Interviewer: The target is UPF0102 protein DDW86_08000 from a Clostridiales bacterium: MNQRKGENRILSTYRRELGKWGEEQACQYLIRQGYRIVYRNYRCPFGEVDIIASGEDQLVFAEVKTRTSTAFGTPAQAVNRKKQSRYRKAALCFLQDRHWKNASCRFDILEVFVRPDSSFHIHHIPNAYGV

The starting antibody Fv, numbered sequentially along each chain, is: VH: QVQLVESGGGLIQPGGSLRLSCAASGFTFSKSSMSWVRQAPGKGLEWVSVITRSGLTGYADSVKGRFTISRDNSKNTLYLQMNSLRAEDTAVYYCARGRFARGYFDYWGQGTLVTVSS VL: QSALTQPPSASGSPGQSVTISCTGTSSDFGGTDLVSWYQQHPGKAPKLMIYEVSKRPSGVPDRFSGSKSGNTASLTVSGLQAEDEADYYCSSPITTDLGVVFGGGTKLTVL

Folding the sequences together gives this model.
């Protein structure tokens, strides 16, 4: 009982630190692709967005999924319509806070796959929420 | 061949308003991001405001709520509406074209002087 | 107060090399390759000399070079000439308000 609680805390800490690391790699990837990071870890009552980035003429609202080689499924397959609606509402809150009406927007998924040798690969799914 | 020509500077009292214009030529204005950058006499450069090709706007904290950047793509003209002017707004104001996402300005106008004095 | 620190002055004799530093204190500056340098002669507009740390626009002579290590970016002017006497500013888009930060500027004197 107590040993399982201690192991769960260790695993939870590891996943949190891996997620933070994965988000940093995703930011660097977006910068290399010609985007500028505008905001990170945006939260509002309706949802959250991991990375908000801008190119020359559109905003990108990106969700980051960090996975090991043993992960199940793809993040795009895991996103449901209820989560997509909350994600869109969070993006709208961000735009309203900055008075950026009619901004061209795109919703992306960035999958960060970490191999056992500490190498990694980013799979960028542009416009992952359709249209 | 790129040209940026600022106008509308002058002498104004504190609390007054002034509108700057920047006439652009030699490039496709509607596809460019444009900024205002100012320089107080004897001082360094200070970014003021940006408007992107899609209409996103940003402002330095020192001018937020008092200054409004806008553009008219049909006239190839960038504007800066300056309200509630203060002595510390005294500067040469430059119009600059650049790569917004890469963070540099490759073409600058000659500047227009704004003096805010009692 | 600027988040990018430059020495207020630098000098060199004709034909020598001078390096001007630009130092940031944030991790955002340490991690970026988006650093630019501008030359400004008295009464004139700034001119882009270097972008993205080390790239030169067309028409800028190769005696102007840039580098960056950690939190310090550097502009090196080799083969100094009288016309290099000017103010030099570094800049980086390290804010969250869509803008850029400029260094405080360095006055380069050719002796």
């Amino acid at each position: 009982m107590n040993q399982r609680k201690g192991e769960n805390r260790i695993l939870s800490t590891y996943r949190r630190e891996l997620g933070k690391w994965g988000e940093e790699q995703a930011c660097q990837y977006l910068i290399r692709q010609g985007y500028r990071i505008v905001y990170r870890n945006y939260r509002c009552p309706f949802g959250e967005v991991d990375i908000i980035a801008s190119g020359e003429d559109q905003l990108v609202f990106a969700e980051v999924k960090t996975r090991t080689s043993t992960a199940f499924g793809t993040p795009a397959q895991a996103v449901n319509r209820k989560k997509q609606s909350r994600y869109r509402k969070a993006a709208l809150c961000f735009l309203q806070d900055r008075h950026w009406k009619n901004a061209s927007c795109r919703f992306d998924i960035l999958e960060v796959f970490v191999r056992p040798d500490s190498s990694f690969h980013i799979h960028h799914i542009p416009n992952a929420y359709g249209v | 061949q790129v040209q940026l020509v600022e106008s509308g500077g002058g002498l104004i009292q504190p609390g007054g308003s002034l509108r700057l214009s920047c006439a652009a030529s030699g490039f496709t204005f509607s596809k460019s991001s444009m900024s205002w950058v100012r320089q107080a006499p004897g001082k360094g450069l200070e970014w003021v405001s940006v408007i992107t090709r899609s209409g996103l706007t940003g402002y330095a904290d020192s001018v937020k709520g008092r200054f409004t950047i806008s553009r008219d793509n049909s006239k190839n003209t960038l504007y800066l509406q300056m309200n509630s002017l203060r002595a510390e707004d005294t500067a040469v104001y430059y119009c600059a074209r650049g790569r917004f996402a890469r963070g540099y300005f490759d073409y600058w106008g000659q500047g227009t002087l704004v003096t805010v004095s009692s | 107060q600027s988040a990018l620190t430059q020495p207020p002055s630098a000098s060199g004799s004709p034909g020598q090399s001078v390096t001007i530093s630009c130092t940031g204190t944030s991790s955002d500056f340490g991690g970026t390759d988006l650093v630019s340098w501008y030359q400004q002669h008295p009464g004139k507009a700034p001119k882009l000399m270097i972008y993205e740390v080390s790239k030169r626009p067309s028409g800028v002579p190769d005696r102007f070079s840039g580098s960056k290590s950690g939190n310090t970016a550097s502009l090196t002017v080799s083969g100094l000439q009288a016309e290099d006497e000017a103010d030099y500013y570094c800049s980086s888009p390290i804010t969250t308000d869509l803008g850029v930060v400029f260094g405080g500027g360095t006055k380069l004197t050719v002796l």

Designer: Every structure and outcome here is a computed prediction, not a measurement.

Interviewer: VH Ser54 rests against target Asp57. VL Leu98 contacts target Val38 and Trp100 and makes a backbone hydrogen bond with Arg36. Would VH Ser54Asn + VL Leu98Met strengthen predicted binding?

Designer: Yes, and this mutant becomes the current lead. Both new residues keep those contacts. VH Phe100 trades a backbone hydrogen bond with target Glu56 for one with Arg36, while VH Ala101 loses its contacts with Gly55 and Glu56. Neither mutation can be credited separately.

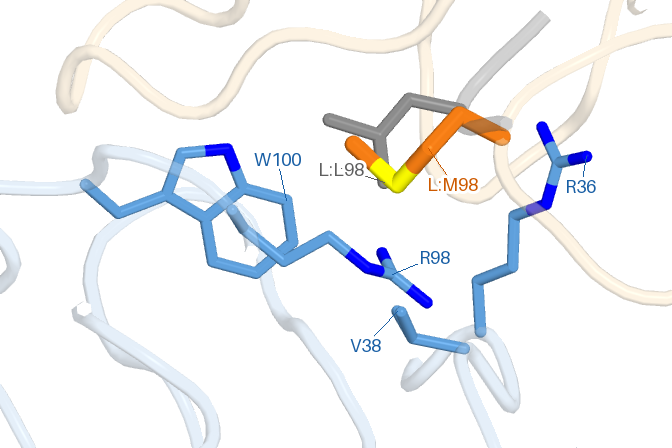
VL Leu98Met, with the old side chain gray, the new one orange, and target Arg36, Val38, Arg98 and Trp100 blue. Only one of the repeated predictions is pictured each time, with dashes for its possible hydrogen bonds; only those that persist from model to model count as bonds in the text.

Interviewer: VH Phe100 also lies against target Arg36. Could Phe100Trp give a tighter modelled hold?

Designer: No, it stays similar, so Phe remains. Trp keeps the Arg36 contacts and reaches target Ser54, but the extra ring area apparently adds little.

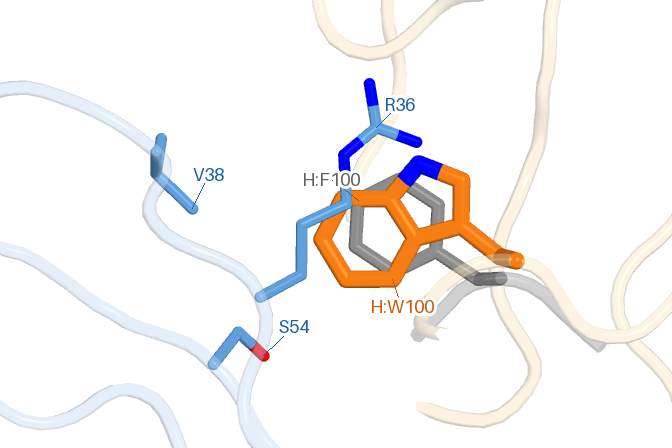
VH Phe100Trp beside target Arg36, Val38 and Ser54.

Interviewer: VH Leu56 sits against target Trp100. Up, down or flat: what does Leu56Tyr do to predicted binding?

Designer: Sharply down, so Leu stays. The complex cannot be modelled reliably, though a bulky, rigid ring may fit poorly here.

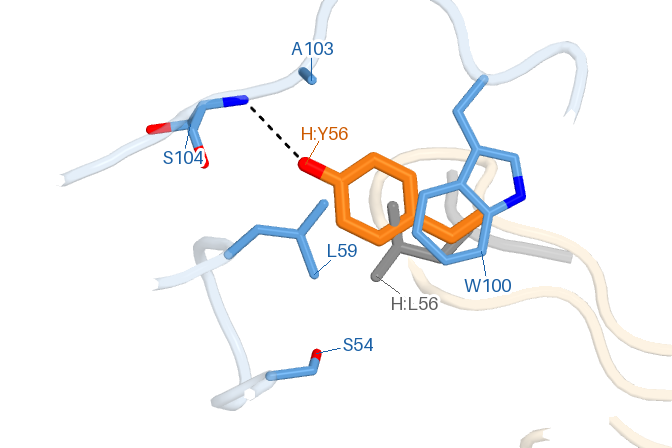
VH Leu56Tyr near target Leu59, Trp100 and Ala103.

Interviewer: VH Thr57 makes two hydrogen bonds with target Trp100, one involving backbone. Is Thr57Ser expected to bind less well than the current lead?

Designer: No, about as well, and Thr is kept. Only the backbone bond survives, suggesting that the other matters little.

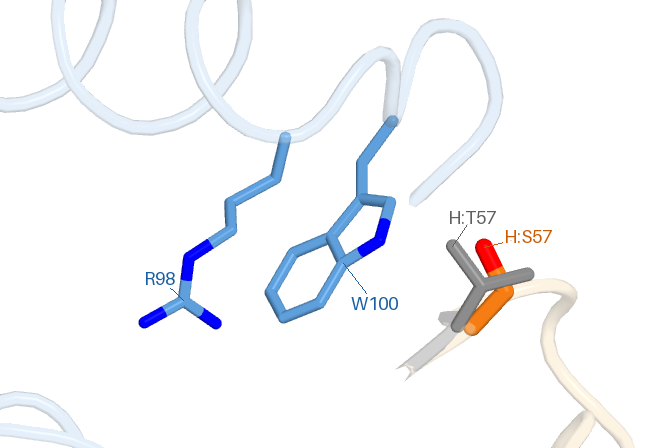
VH Thr57Ser with target Arg98 and Trp100.

Interviewer: VH Asn54 touches target Asp57. With Asn54Phe, would computed binding get stronger?

Designer: No, it would weaken greatly, so Asn stays. No dependable binding arrangement emerges. A large hydrophobic ring probably suits this acidic edge less well than small, polar Ser or Asn.

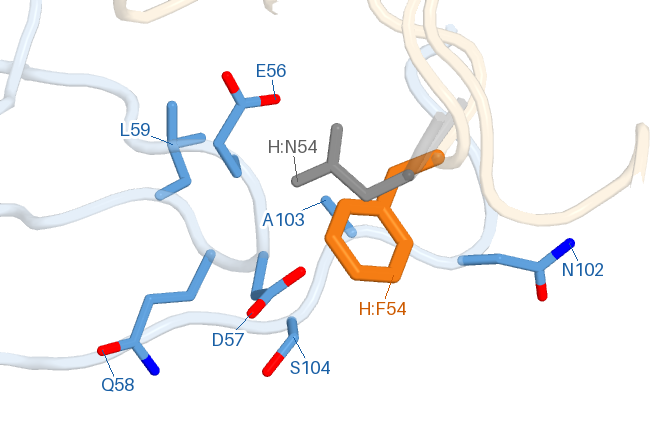
VH Asn54Phe near target Glu56, Asp57, Gln58 and Leu59.

Interviewer: VH Arg102 grazes target Ile31 and Gly34, and VL Asp97 has a backbone hydrogen bond with target Arg36. Could VH Arg102His + VL Asp97Phe tighten the predicted hold?

Designer: No, it becomes far looser, and both are dropped. The antibody's placement is uncertain, so the contacts offer no explanation, and either mutation or both could be responsible.

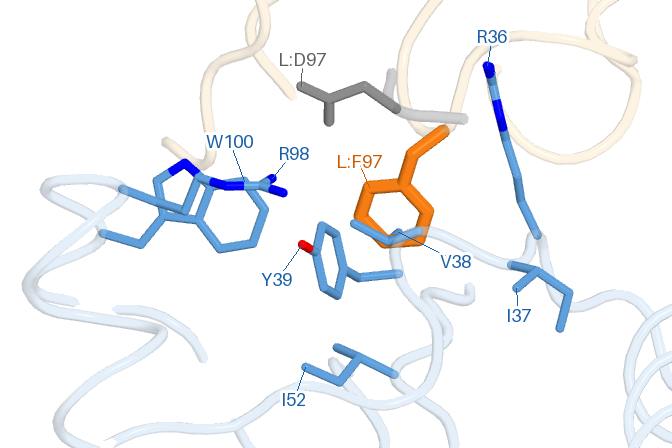
VL Asp97Phe overlaid on the earlier pose, near target Arg36, Val38 and Tyr39.

Interviewer: VL Gly99 also makes a backbone hydrogen bond with target Arg36. Does Gly99Pro send modelled binding up, down or leave it flat?

Designer: Far down, with no trustworthy pose, so Gly stays. Proline lacks a backbone NH and restricts the chain's shape, either of which could disrupt how CDR-L3 meets Arg36.

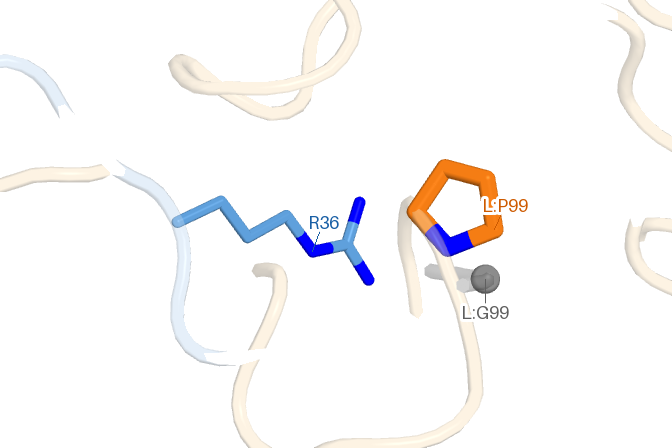
VL Gly99Pro overlaid on the earlier pose, beside target Arg36.

Interviewer: VL Thr96 only brushes target Val38 and Tyr39. Does Thr96Val bind less well in the predictions?

Designer: No, much the same, and it is not adopted. Val makes no consistent target contact. It is about the size of Thr, so presumably neither reaches far enough to matter.

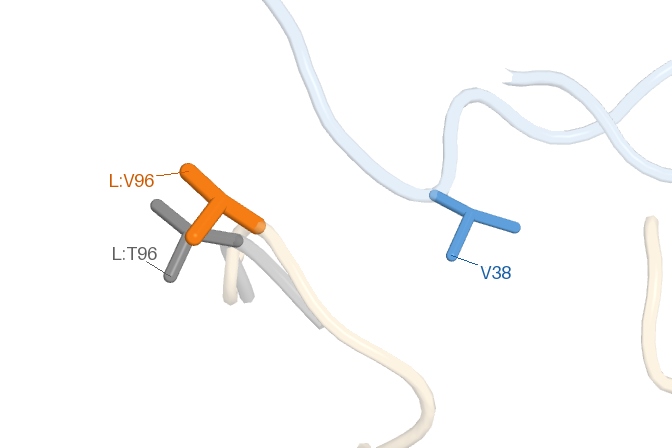
VL Thr96Val near target Val38.

Interviewer: At that same lightly touching position, would VL Thr96Tyr strengthen predicted binding?

Designer: Yes, and it joins the current lead. Tyr lies against target Ile37 and Arg40 and hydrogen-bonds to Arg40, while VH Phe100 gains contact with target Val38. Its long ring and polar tip likely bridge a gap that Thr and Val leave open.

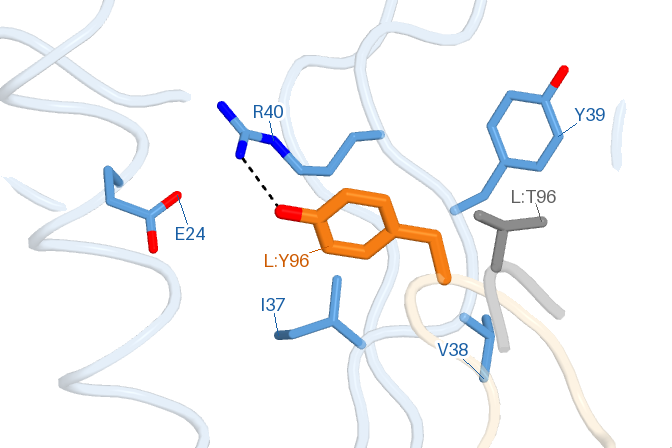
VL Thr96Tyr with target Glu24, Ile37, Val38, Tyr39 and Arg40.

Interviewer: Back to VL Asp97 and its backbone bond with target Arg36. Could Asp97Glu tighten the computed hold?

Designer: No, the hold is similar, and Asp remains. Glu preserves the bond and the negative charge, and its extra length finds no new partner.

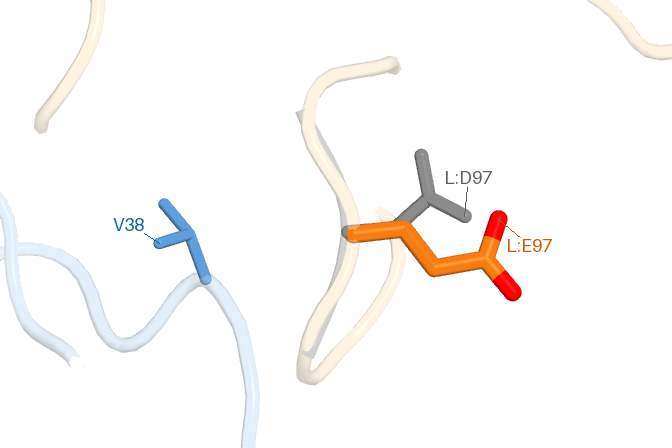
VL Asp97Glu near target Val38.

Interviewer: VH Ala101 makes glancing contact with target Gly34 and Arg36. Up, down or flat for predicted binding with Ala101Gln?

Designer: Up, and this mutant becomes the current lead. Gln nestles against target Tyr35, Arg36 and Glu56, hydrogen-bonding to the backbone of Ser54 and Gly55 and to the Ser54 side chain. VL Tyr96 also gains a backbone-to-backbone bond with target Ile37. The amide probably satisfies polar groups beyond alanine's reach.

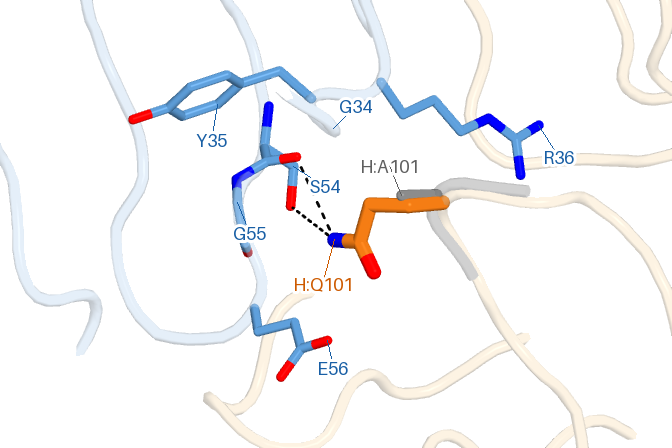
VH Ala101Gln among target Tyr35, Arg36, Ser54, Gly55 and Glu56.

Interviewer: VH Arg99 just skims target Glu56. Is Arg99Lys expected to bind less well?

Designer: No, about equally, so Arg stays. Lys keeps the charge but has no stable target contact, suggesting that this pairing contributes little in the current lead.

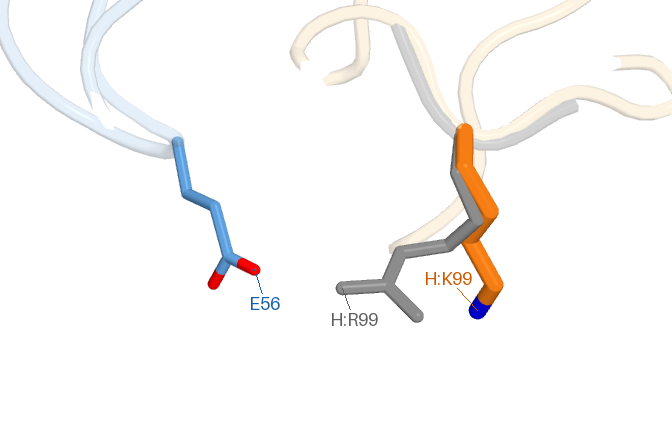
VH Arg99Lys near target Glu56.

Interviewer: VH Gly55 lightly touches target Trp100. Would Gly55Asn make modelled binding stronger?

Designer: No, it would stay about the same, and Gly is retained. Asn finds no lasting partner on the target, so the position seems peripheral.

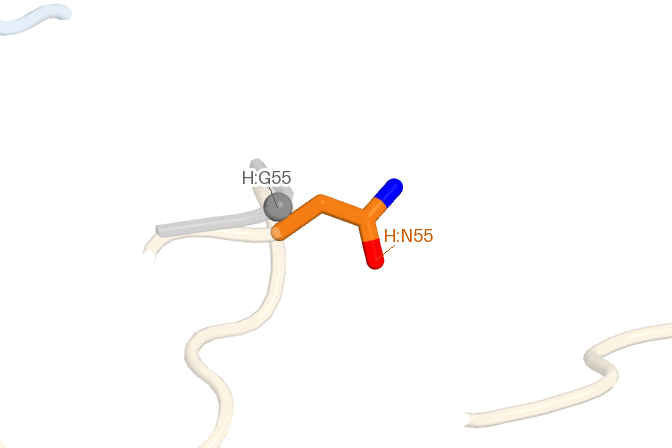
VH Gly55Asn, with no target residue close enough to draw.

Interviewer: VH Leu56 still rests on target Trp100. Now that VL Tyr96 and VH Gln101 are present, could Leu56Tyr tighten the predicted hold?

Designer: No, it is again far looser, so Leu stays. This time Tyr contacts target Leu59, Trp100 and Ala103, and VH Arg102 gains a hydrogen bond to the target Ile31 backbone. But VH Thr57 loses both bonds with Trp100, and VH Arg53 stops packing against target Glu56. The ring seems to win its contacts by displacing its CDR-H2 neighbours.

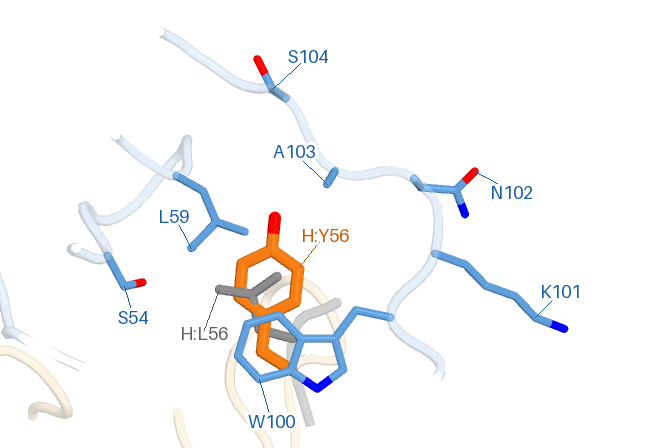
VH Leu56Tyr beside target Leu59, Trp100 and Ala103.

Interviewer: Which design comes out best overall?

Designer: The one carrying VH Ser54Asn + VH Ala101Gln + VL Thr96Tyr + VL Leu98Met. Its interface is modelled confidently, and it is predicted to bind far better than the start: VH: QVQLVESGGGLIQPGGSLRLSCAASGFTFSKSSMSWVRQAPGKGLEWVSVITRNGLTGYADSVKGRFTISRDNSKNTLYLQMNSLRAEDTAVYYCARGRFQRGYFDYWGQGTLVTVSS VL: QSALTQPPSASGSPGQSVTISCTGTSSDFGGTDLVSWYQQHPGKAPKLMIYEVSKRPSGVPDRFSGSKSGNTASLTVSGLQAEDEADYYCSSPITYDMGVVFGGGTKLTVL

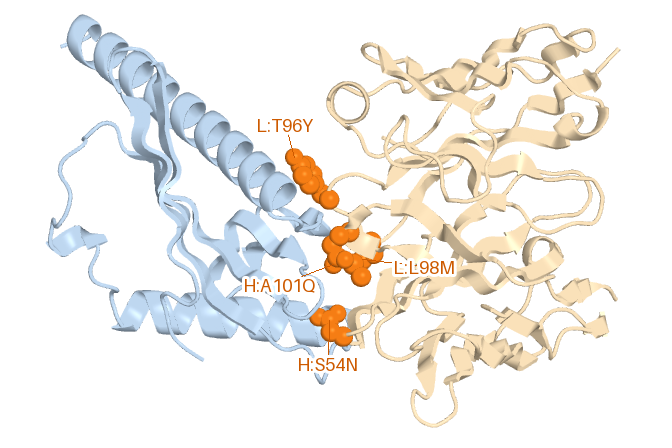
The final complex, with the target pale blue, the binder pale orange and the changed side chains as orange spheres.

Interviewer: What does this target want from a binder?

Designer: The predictions favor engaging the target strand from Arg36 to Arg40, with backbone hydrogen bonds to Arg36 from VL positions 97 to 99 and VH Phe100. They reward longer side chains with polar tips at two spots: VL Tyr96, reaching target Ile37 and Arg40, and VH Gln101, reaching target Ser54 and Gly55.

Target Trp100 is met by aliphatic VH Leu56 and VL Met98, plus a backbone bond from VH position 57, where Thr or Ser serves. At the target's acidic Glu56 and Asp57, the favored design has salt bridges from VH Arg53 and a small polar residue at VH position 54.

The predictions argue against Phe at VH position 54, Tyr at VH position 56, Pro at VL position 99, and the combination of VH His102 with VL Phe97.